Researcher: The target is a DUF5663 domain-containing protein from Gordonia, possibly just one domain of it: MFELNDEFLGEVGLADLPEEGRLPFLQHVYATLEQRVGKVLSEGLTNEQLSQFEAFADRDSAKVDAWLAVWAPDYLDDPEFQRLQRDMGHVAGAVDLRAEYAAQLWMVVNRPNYRETVMQILAEVKSEIAANREAILRASR

The starting binder is a nanobody: DVQLQASGGGSVQAGGSLRLSCVASQNNERFKVMGWYRQVPGSQRERVALIFRFFTFYAGSVEGRFTISRDNAKNSIYLQMNNLKPEDSAVYYCRASRKSSYWGQGTQVTVSS

Folding the sequences together gives this model.
Amino acid sequence: MFELNDEFLGEVGLADLPEEGRLPFLQHVYATLEQRVGKVLSEGLTNEQLSQFEAFADRDSAKVDAWLAVWAPDYLDDPEFQRLQRDMGHVAGAVDLRAEYAAQLWMVVNRPNYRETVMQILAEVKSEIAANREAILRASR
Amino acid sequence: DVQLQASGGGSVQAGGSLRLSCVASQNNERFKVMGWYRQVPGSQRERVALIFRFFTFYAGSVEGRFTISRDNAKNSIYLQMNNLKPEDSAVYYCRASRKSSYWGQGTQVTVSS
């Protein structure tokens, strides 16, 4: 979707950031994005929705398949499932593939605006960095 | 097999702060869910804070006071706990999940009035 790299630093006016401070700063920016995106997107998630995602992460076959029976009964015909099958290859077990697909669909079902939210927050963070350029450069000493 | 080592617990007075740490023996980026749970004897373990992709969850009772964060360079997650209350007293467990759930050994938090 986007990369936090030297090009990003140039875009926000930090091309002069010392080399040794670049990676720590970019990691901080990533952590800030993760925190803000997560706060916006997690509001209103129920315990049931969280339990579903935990079951997918745990590869709980019964819960994965029960969820898919409701939300994607024809998932074998879904181009996104077929793409995932190709990307994960033959190394992935059948439950591993179904659980990963369920996790991706869960995001679409429960937060259909997640991509827009990420890009909006990224734009806000870029603006904040640019506005605080001098303070950031001073702190890097 | 994944090992999780939790630390940072202790005793504090109400209004105080603590920072819990959990170090994984494998790269944090491999996990689909990471987070903190807590348990008081005789009760079920409850979710406190989770990270999964760009989602962060906080239990209503800790919202605004606790902050979960991740440092992939150190294979760690943290729980910053501010404005602690006696009802936050519990054993805190970190969790990481990919294909299986892995749990830390727990770290005791005791908040006195």

Numbering runs sequentially along each chain, without an antibody scheme. How does the binder sit?

Modeller: It lies against a mostly helical surface. Its CDR2 phenylalanines F52, F54, F55 and F57 cover a largely nonpolar stretch that includes target V37, L41, L50, F53, W106 and M107. Binder R47 and R95 form salt bridges with target E54, R95 also pairs with target D58, and binder R70 meets target E34. All structures and outcomes here are computed, and none has been measured.

Researcher: Take Y58G, S97T, K99Y and S101Y together. Binder Y58 grazes target Q35, while S97 and S101 hydrogen-bond to target D58. Binder K99 contacts target A57 and R59 and pairs with D96. How does this set alter the interaction?

Modeller: The predicted interaction is greatly diminished, and no reliable pose emerges. Tyrosines may crowd the area around target D58, but the four mutations can't be judged separately.

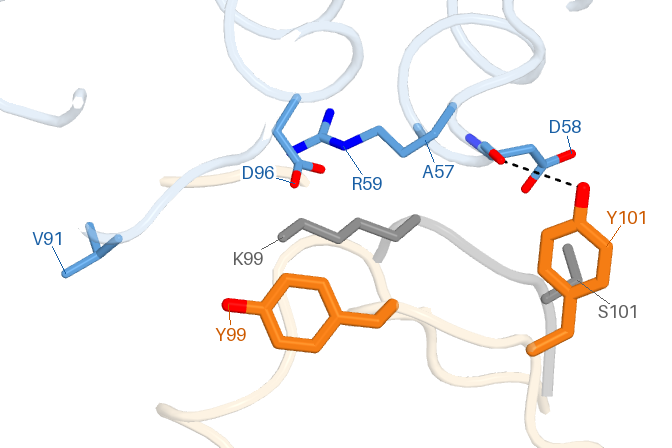
K99Y and S101Y near target A57, D58, R59 and D96, with old side chains in gray, new ones in orange and target residues in blue. Here and below, any dashes link polar atoms that lie close in one sampled model; a bond that most other predictions lack is treated as absent in the text.

Researcher: True or false: S97Y alone, replacing a serine that hydrogen-bonds to target D58, would cost some binding.

Modeller: True, binding is predicted to fall. The variant's placement is uncertain, though a bulky ring plausibly fits poorly where a small hydroxyl meets the aspartate.

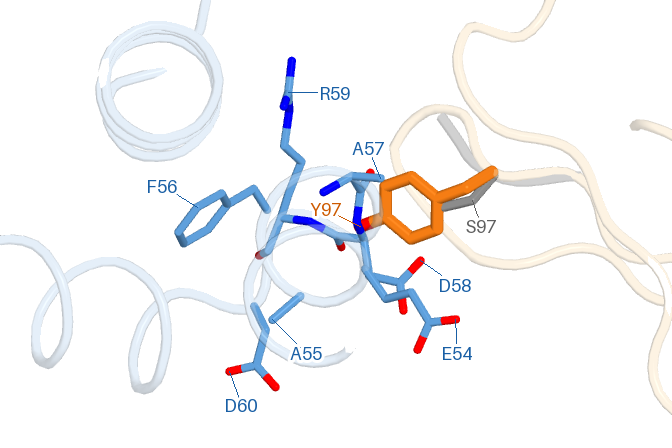
S97Y, laid onto the parent's pose, near target A57, D58 and R59.

Researcher: Now F52T, R53S, S97Y and R98D. Binder F52 rests on target L50, F53 and W106, and S97 bonds to target D58. Binder R53 and R98 only brush target E34 and A57, respectively. Gain, loss or neutral?

Modeller: A predicted loss, with no dependable pose. S97Y is unfavorable by itself, so this says little about the other three.

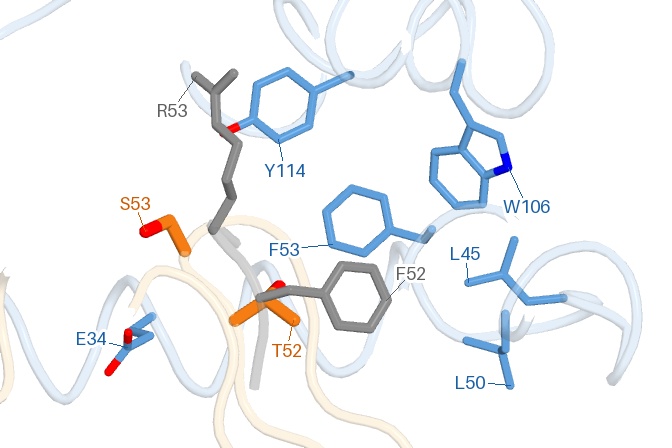
F52T and R53S near target E34, L50, F53 and W106.

Researcher: Binder S101 hydrogen-bonds to target D58. How does S101N change affinity?

Modeller: It probably lowers it sharply, and the binder no longer settles into a clear position. Asparagine can also donate hydrogen bonds, so I suspect its size or geometry is the trouble.

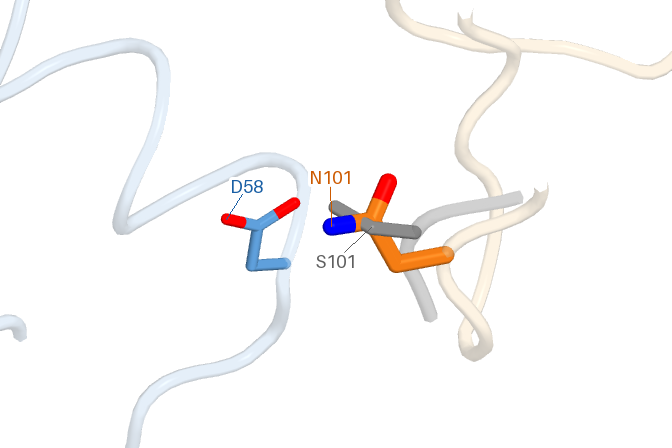
S101N beside target D58.

Researcher: Binder K99 makes a backbone hydrogen bond with target A57, leans on R59 and forms a salt bridge with D96. If K99S were built, would it beat the parent?

Modeller: Probably not; they'd be about even. Serine only skims those residues and target D58, which suggests the salt bridge adds little, as is common for exposed ion pairs. The starting design remains the parent.

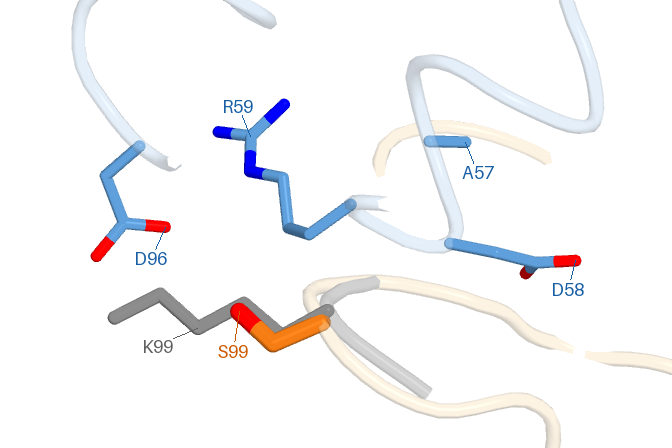
K99S near target A57, D58, R59 and D96.

Researcher: S101A removes the hydroxyl that bonds to target D58. Keep or toss?

Modeller: Keep; predicted binding improves, and this becomes the parent. Alanine hardly contacts D58, but binder S97 now lies against target A57 and bonds to the D58 backbone, while binder V33 leaves target F53. Given the asparagine result, smallness seems to matter more at 101 than hydrogen bonding.

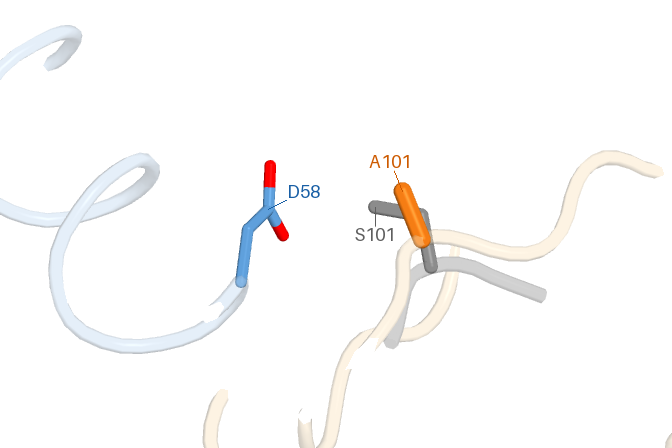
S101A beside target D58.

Researcher: In this parent, binder F55 sits against target V37, L41, M107 and Y114. What does F55I do to the interaction?

Modeller: It greatly enhances it in the prediction, so I55 is carried forward. Isoleucine retains target L41, M107 and Y114. The backbone of binder R53 gains a hydrogen bond to Y114, and binder V33 meets target F53 and A57. A more compact hydrophobic side chain may let the loop seat better.

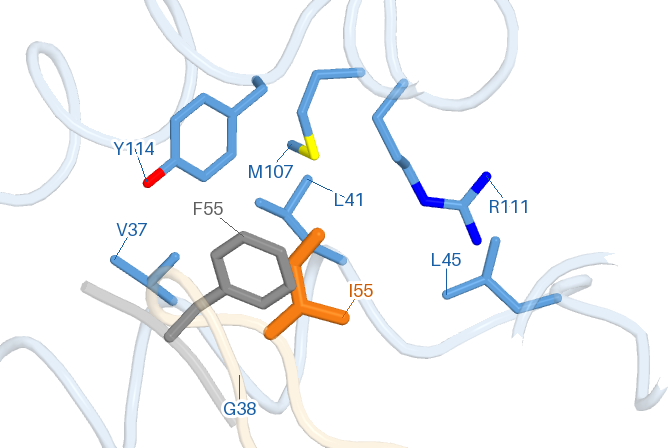
F55I among target V37, L41, M107 and Y114.

Researcher: Binder F54 touches target F2, Y30, L33, E34 and V37, with a backbone bond to G38. True or false: F54L would cost some binding.

Modeller: False; it is predicted to gain, and becomes the parent. Leucine keeps all of those except target L33, reaches Y114 and V118, and bonds to Y114 through its backbone, a bond binder R53 gives up. Its flexible shape may fit this largely nonpolar hollow better than a flat ring.

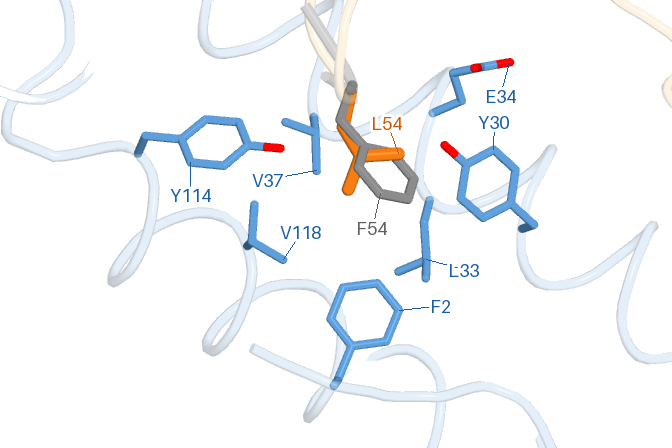
L54 replacing F54 among target Y30, E34, V37, Y114 and V118.

Researcher: L54I swaps that leucine, with its reach from target F2 and Y30 to V118, for its isomer. How would you label it?

Modeller: A predicted loss, so leucine stays. Isoleucine holds target E34, V37 and Y114, but loses F2, Y30, V118 and the backbone bonds. Branching next to the backbone probably restricts its fit, even though the same residue suits position 55.

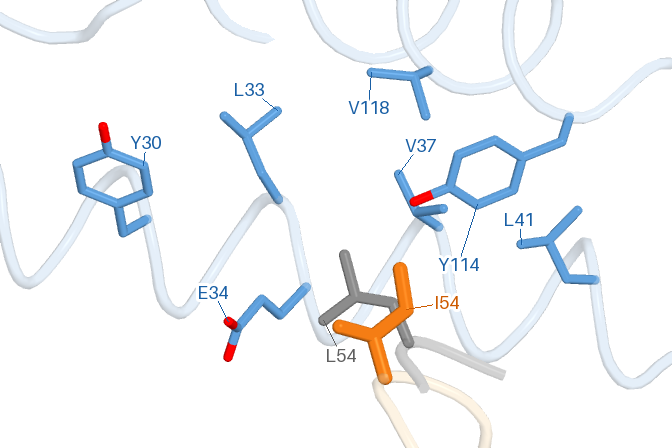
L54I among target Y30, E34, V37, Y114 and V118.

Researcher: Consider K32L, V33L, T56I and F57W. Binder K32 touches target A57 and pairs with E100, but lies near the positive R59. Binder V33 contacts target F53 and A57, T56 bonds to target G38, and F57 rests on target L50. How does affinity change?

Modeller: It probably rises, and all four join the parent. Binder L32 keeps target A57 without either charge interaction, and L33 covers target F53 and E54. Binder I56 spreads over target E34, Q35 and G38, with backbone bonds to G38 and S42, while W57 adds target S42. Broader packing and less repulsion could both help, but no single mutation can be credited.

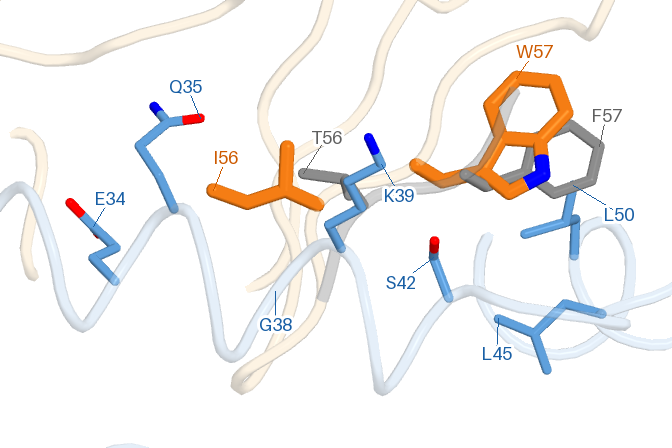
T56I and F57W near target E34, Q35, G38, S42 and L50.

Researcher: Next are F52P, R53I, W57R and R95F. Binder F52 contacts target L50, F53 and W106; R53 lies along target F53, Q104 and M107; W57 covers target S42 and L50; and R95 pairs with target E54 and D58. Would this variant beat the parent?

Modeller: Probably not; it would fall far short, and no trustworthy pose is found. Proline could distort CDR2, and both aromatic packing and salt bridges are given up, but their shares are unknown.

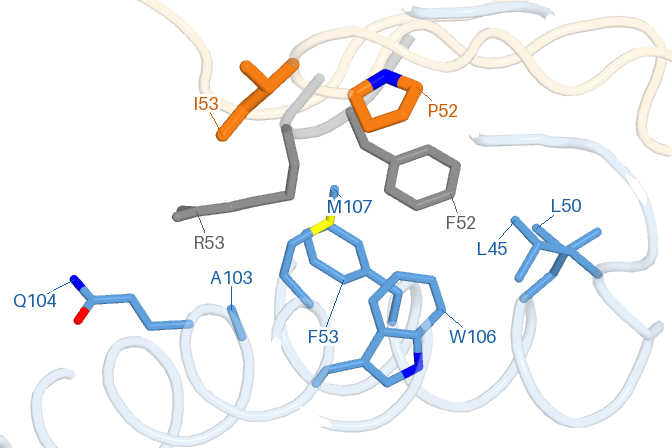
R53I and F52P, laid onto the parent's pose, near target L50, F53, Q104, W106 and M107.

Researcher: Binder L33 lies against target F53 and E54. L33R: keep or toss?

Modeller: Toss; predicted binding worsens greatly. Arginine forms salt bridges with target E54 and D58, but leaves F53, and binder R47 and R95 each lose a contact. It may crowd the arginines already serving those acids, so added salt bridges needn't help.

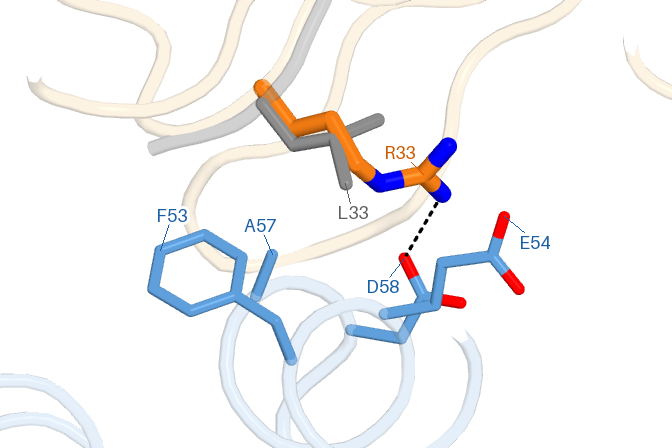
L33R near target F53, E54, A57 and D58.

Researcher: Binder R95 presses on target E54 and pairs with both E54 and D58. How does R95K alter the interaction?

Modeller: The predicted interaction is essentially unaltered, and the parent keeps arginine. Lysine pairs only with D58, while the backbone of binder R98 gains bonds to target A57 and R59. Retaining the positive charge may be enough.

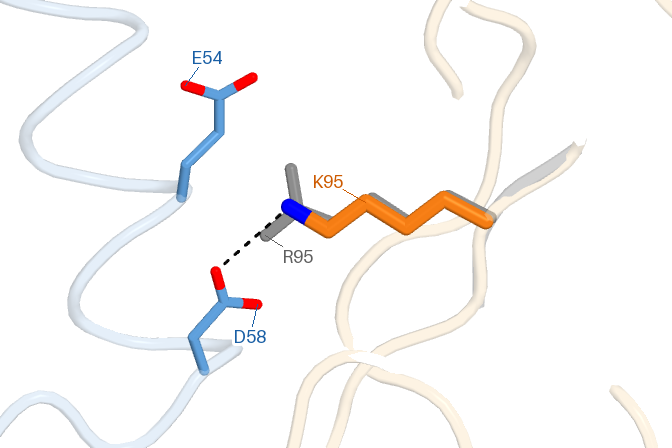
R95K beside target E54 and D58.

Researcher: Take F52L, R53Y, L54F and R95A. Binder F52 touches target L50, F53 and W106, and R53 touches target F53, Q104 and M107. Binder L54 now contacts target L41 and Y114, and R95 pairs with target E54 and D58. True or false: this set costs binding.

Modeller: True, some binding is expected to go. Binder L52 keeps the same partners, Y53 bonds to target E100, and F54 trades target L41 for M107. A95 makes no lasting contact. The lost charge and the reversal of F54L are both plausible causes, though neither is isolated here.

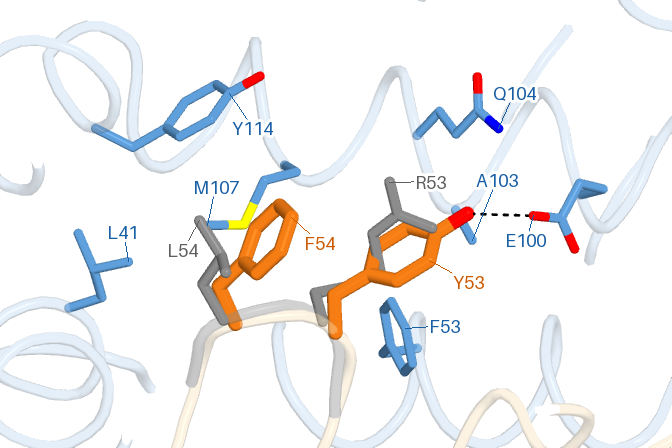
R53Y and L54F near target L41, F53, E100, M107 and Y114.

Researcher: Then L32S, R53P, K99G and S100G. Binder L32 touches target A57, R53 spans target F53, Q104 and M107, K99 pairs with target D96, and S100 grazes target A57 and D58. Gain, loss or neutral?

Modeller: Neutral in the prediction, so the parent stands. Binder S32 still meets target A57, P53 retains only target F53, and the glycines make glancing contact. These long side chains appear dispensable, at least in this combination.

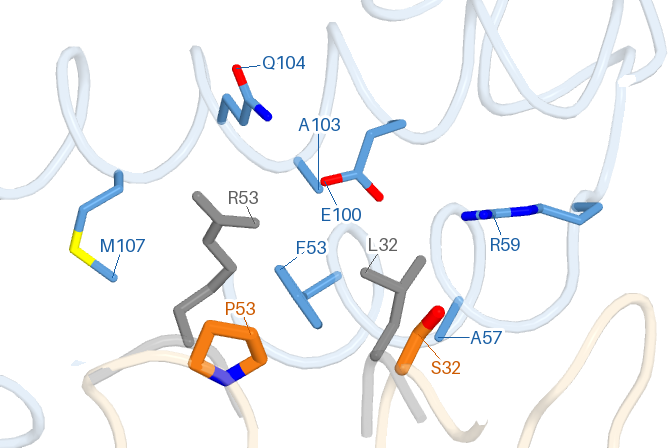
R53P and L32S near target F53, A57, Q104 and M107.

Researcher: How do L33A, L50V, I56V and K99R change affinity? Binder L33 contacts target F53 and E54, and binder L50 just brushes target L50 and E54. Binder I56 covers target E34, Q35 and G38, and K99 pairs with target D96.

Modeller: They probably leave it about unchanged, and none is adopted. Binder A33 and V50 make little contact. V56 loses target Q35 but preserves the backbone bonds to G38 and S42, and R99 keeps the salt bridge while adding target A57 and R59. Small losses and gains may cancel.

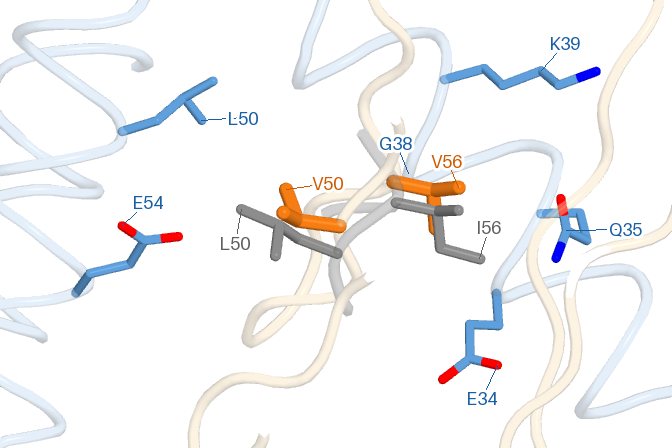
I56V and L50V near target E34, Q35, G38, L50 and E54.

Researcher: Binder F52 nestles against target L50, F53 and W106. Would F52M beat the parent?

Modeller: Probably not; they'd be level, so phenylalanine stays. Methionine holds target L50 and F53 but misses W106. A sizeable nonpolar side chain seems sufficient, even without a ring.

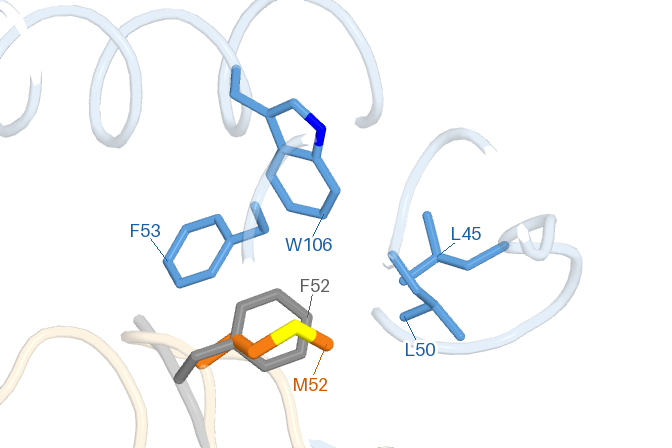
F52M near target L50, F53 and W106.

Researcher: F52Y adds a hydroxyl to that ring beside target L50, F53 and W106. Keep or toss?

Modeller: Either; predicted binding is about the same, and the parent is retained. Tyrosine shifts to target F53 and F56, while binder I55 picks up target F53 and W57 reaches target L45. The patch apparently accommodates more than one packing arrangement.

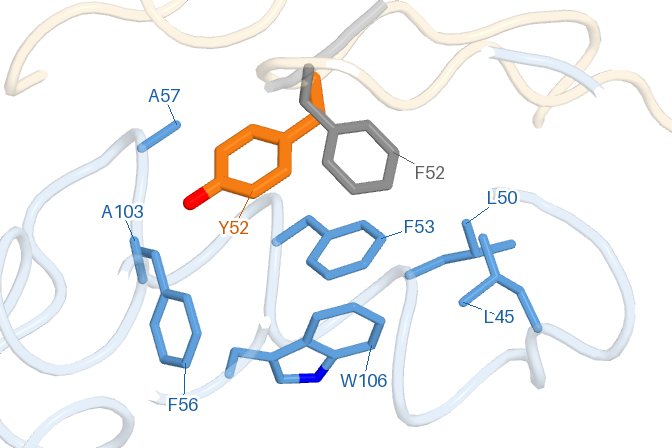
F52Y near target L50, F53, F56 and W106.

Researcher: Which design comes out best overall?

Modeller: The one carrying K32L, V33L, F54L, F55I, T56I, F57W and S101A. It is predicted to bind far better than the start, with a confidently modelled interface.

Its sequence is: DVQLQASGGGSVQAGGSLRLSCVASQNNERFLLMGWYRQVPGSQRERVALIFRLIIWYAGSVEGRFTISRDNAKNSIYLQMNNLKPEDSAVYYCRASRKSAYWGQGTQVTVSS

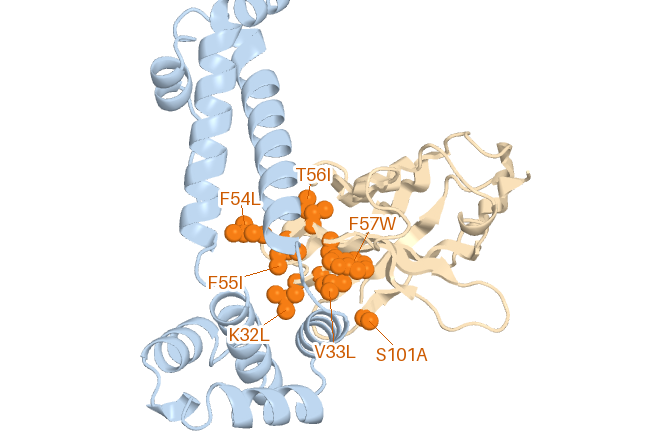
The whole final complex, with the target in pale blue, the binder in pale orange and side chains that differ from the start as orange spheres.

Researcher: What does this target want from a binder?

Modeller: The predictions favor a well-fitted hydrophobic CDR2. Leucine at binder 54 and isoleucine at 55 outdo phenylalanine against the surface around target L41, M107 and Y114. Binder 52 accepts phenylalanine, methionine or tyrosine against target F53. I56 and W57 extend the packing around target G38, S42 and L50, although their support comes from a combined change.

Beside that patch, the favored design meets target E54 and D58 with binder R47 and a positive residue at 95, and target E34 with binder R70; those two framework arginines were never varied. The predictions also favor alanine at 101, serine over tyrosine at 97, and an uncharged residue at 33, while 99 is fairly tolerant. They argue against larger side chains at 97 and 101, isoleucine at 54, and an extra arginine at 33.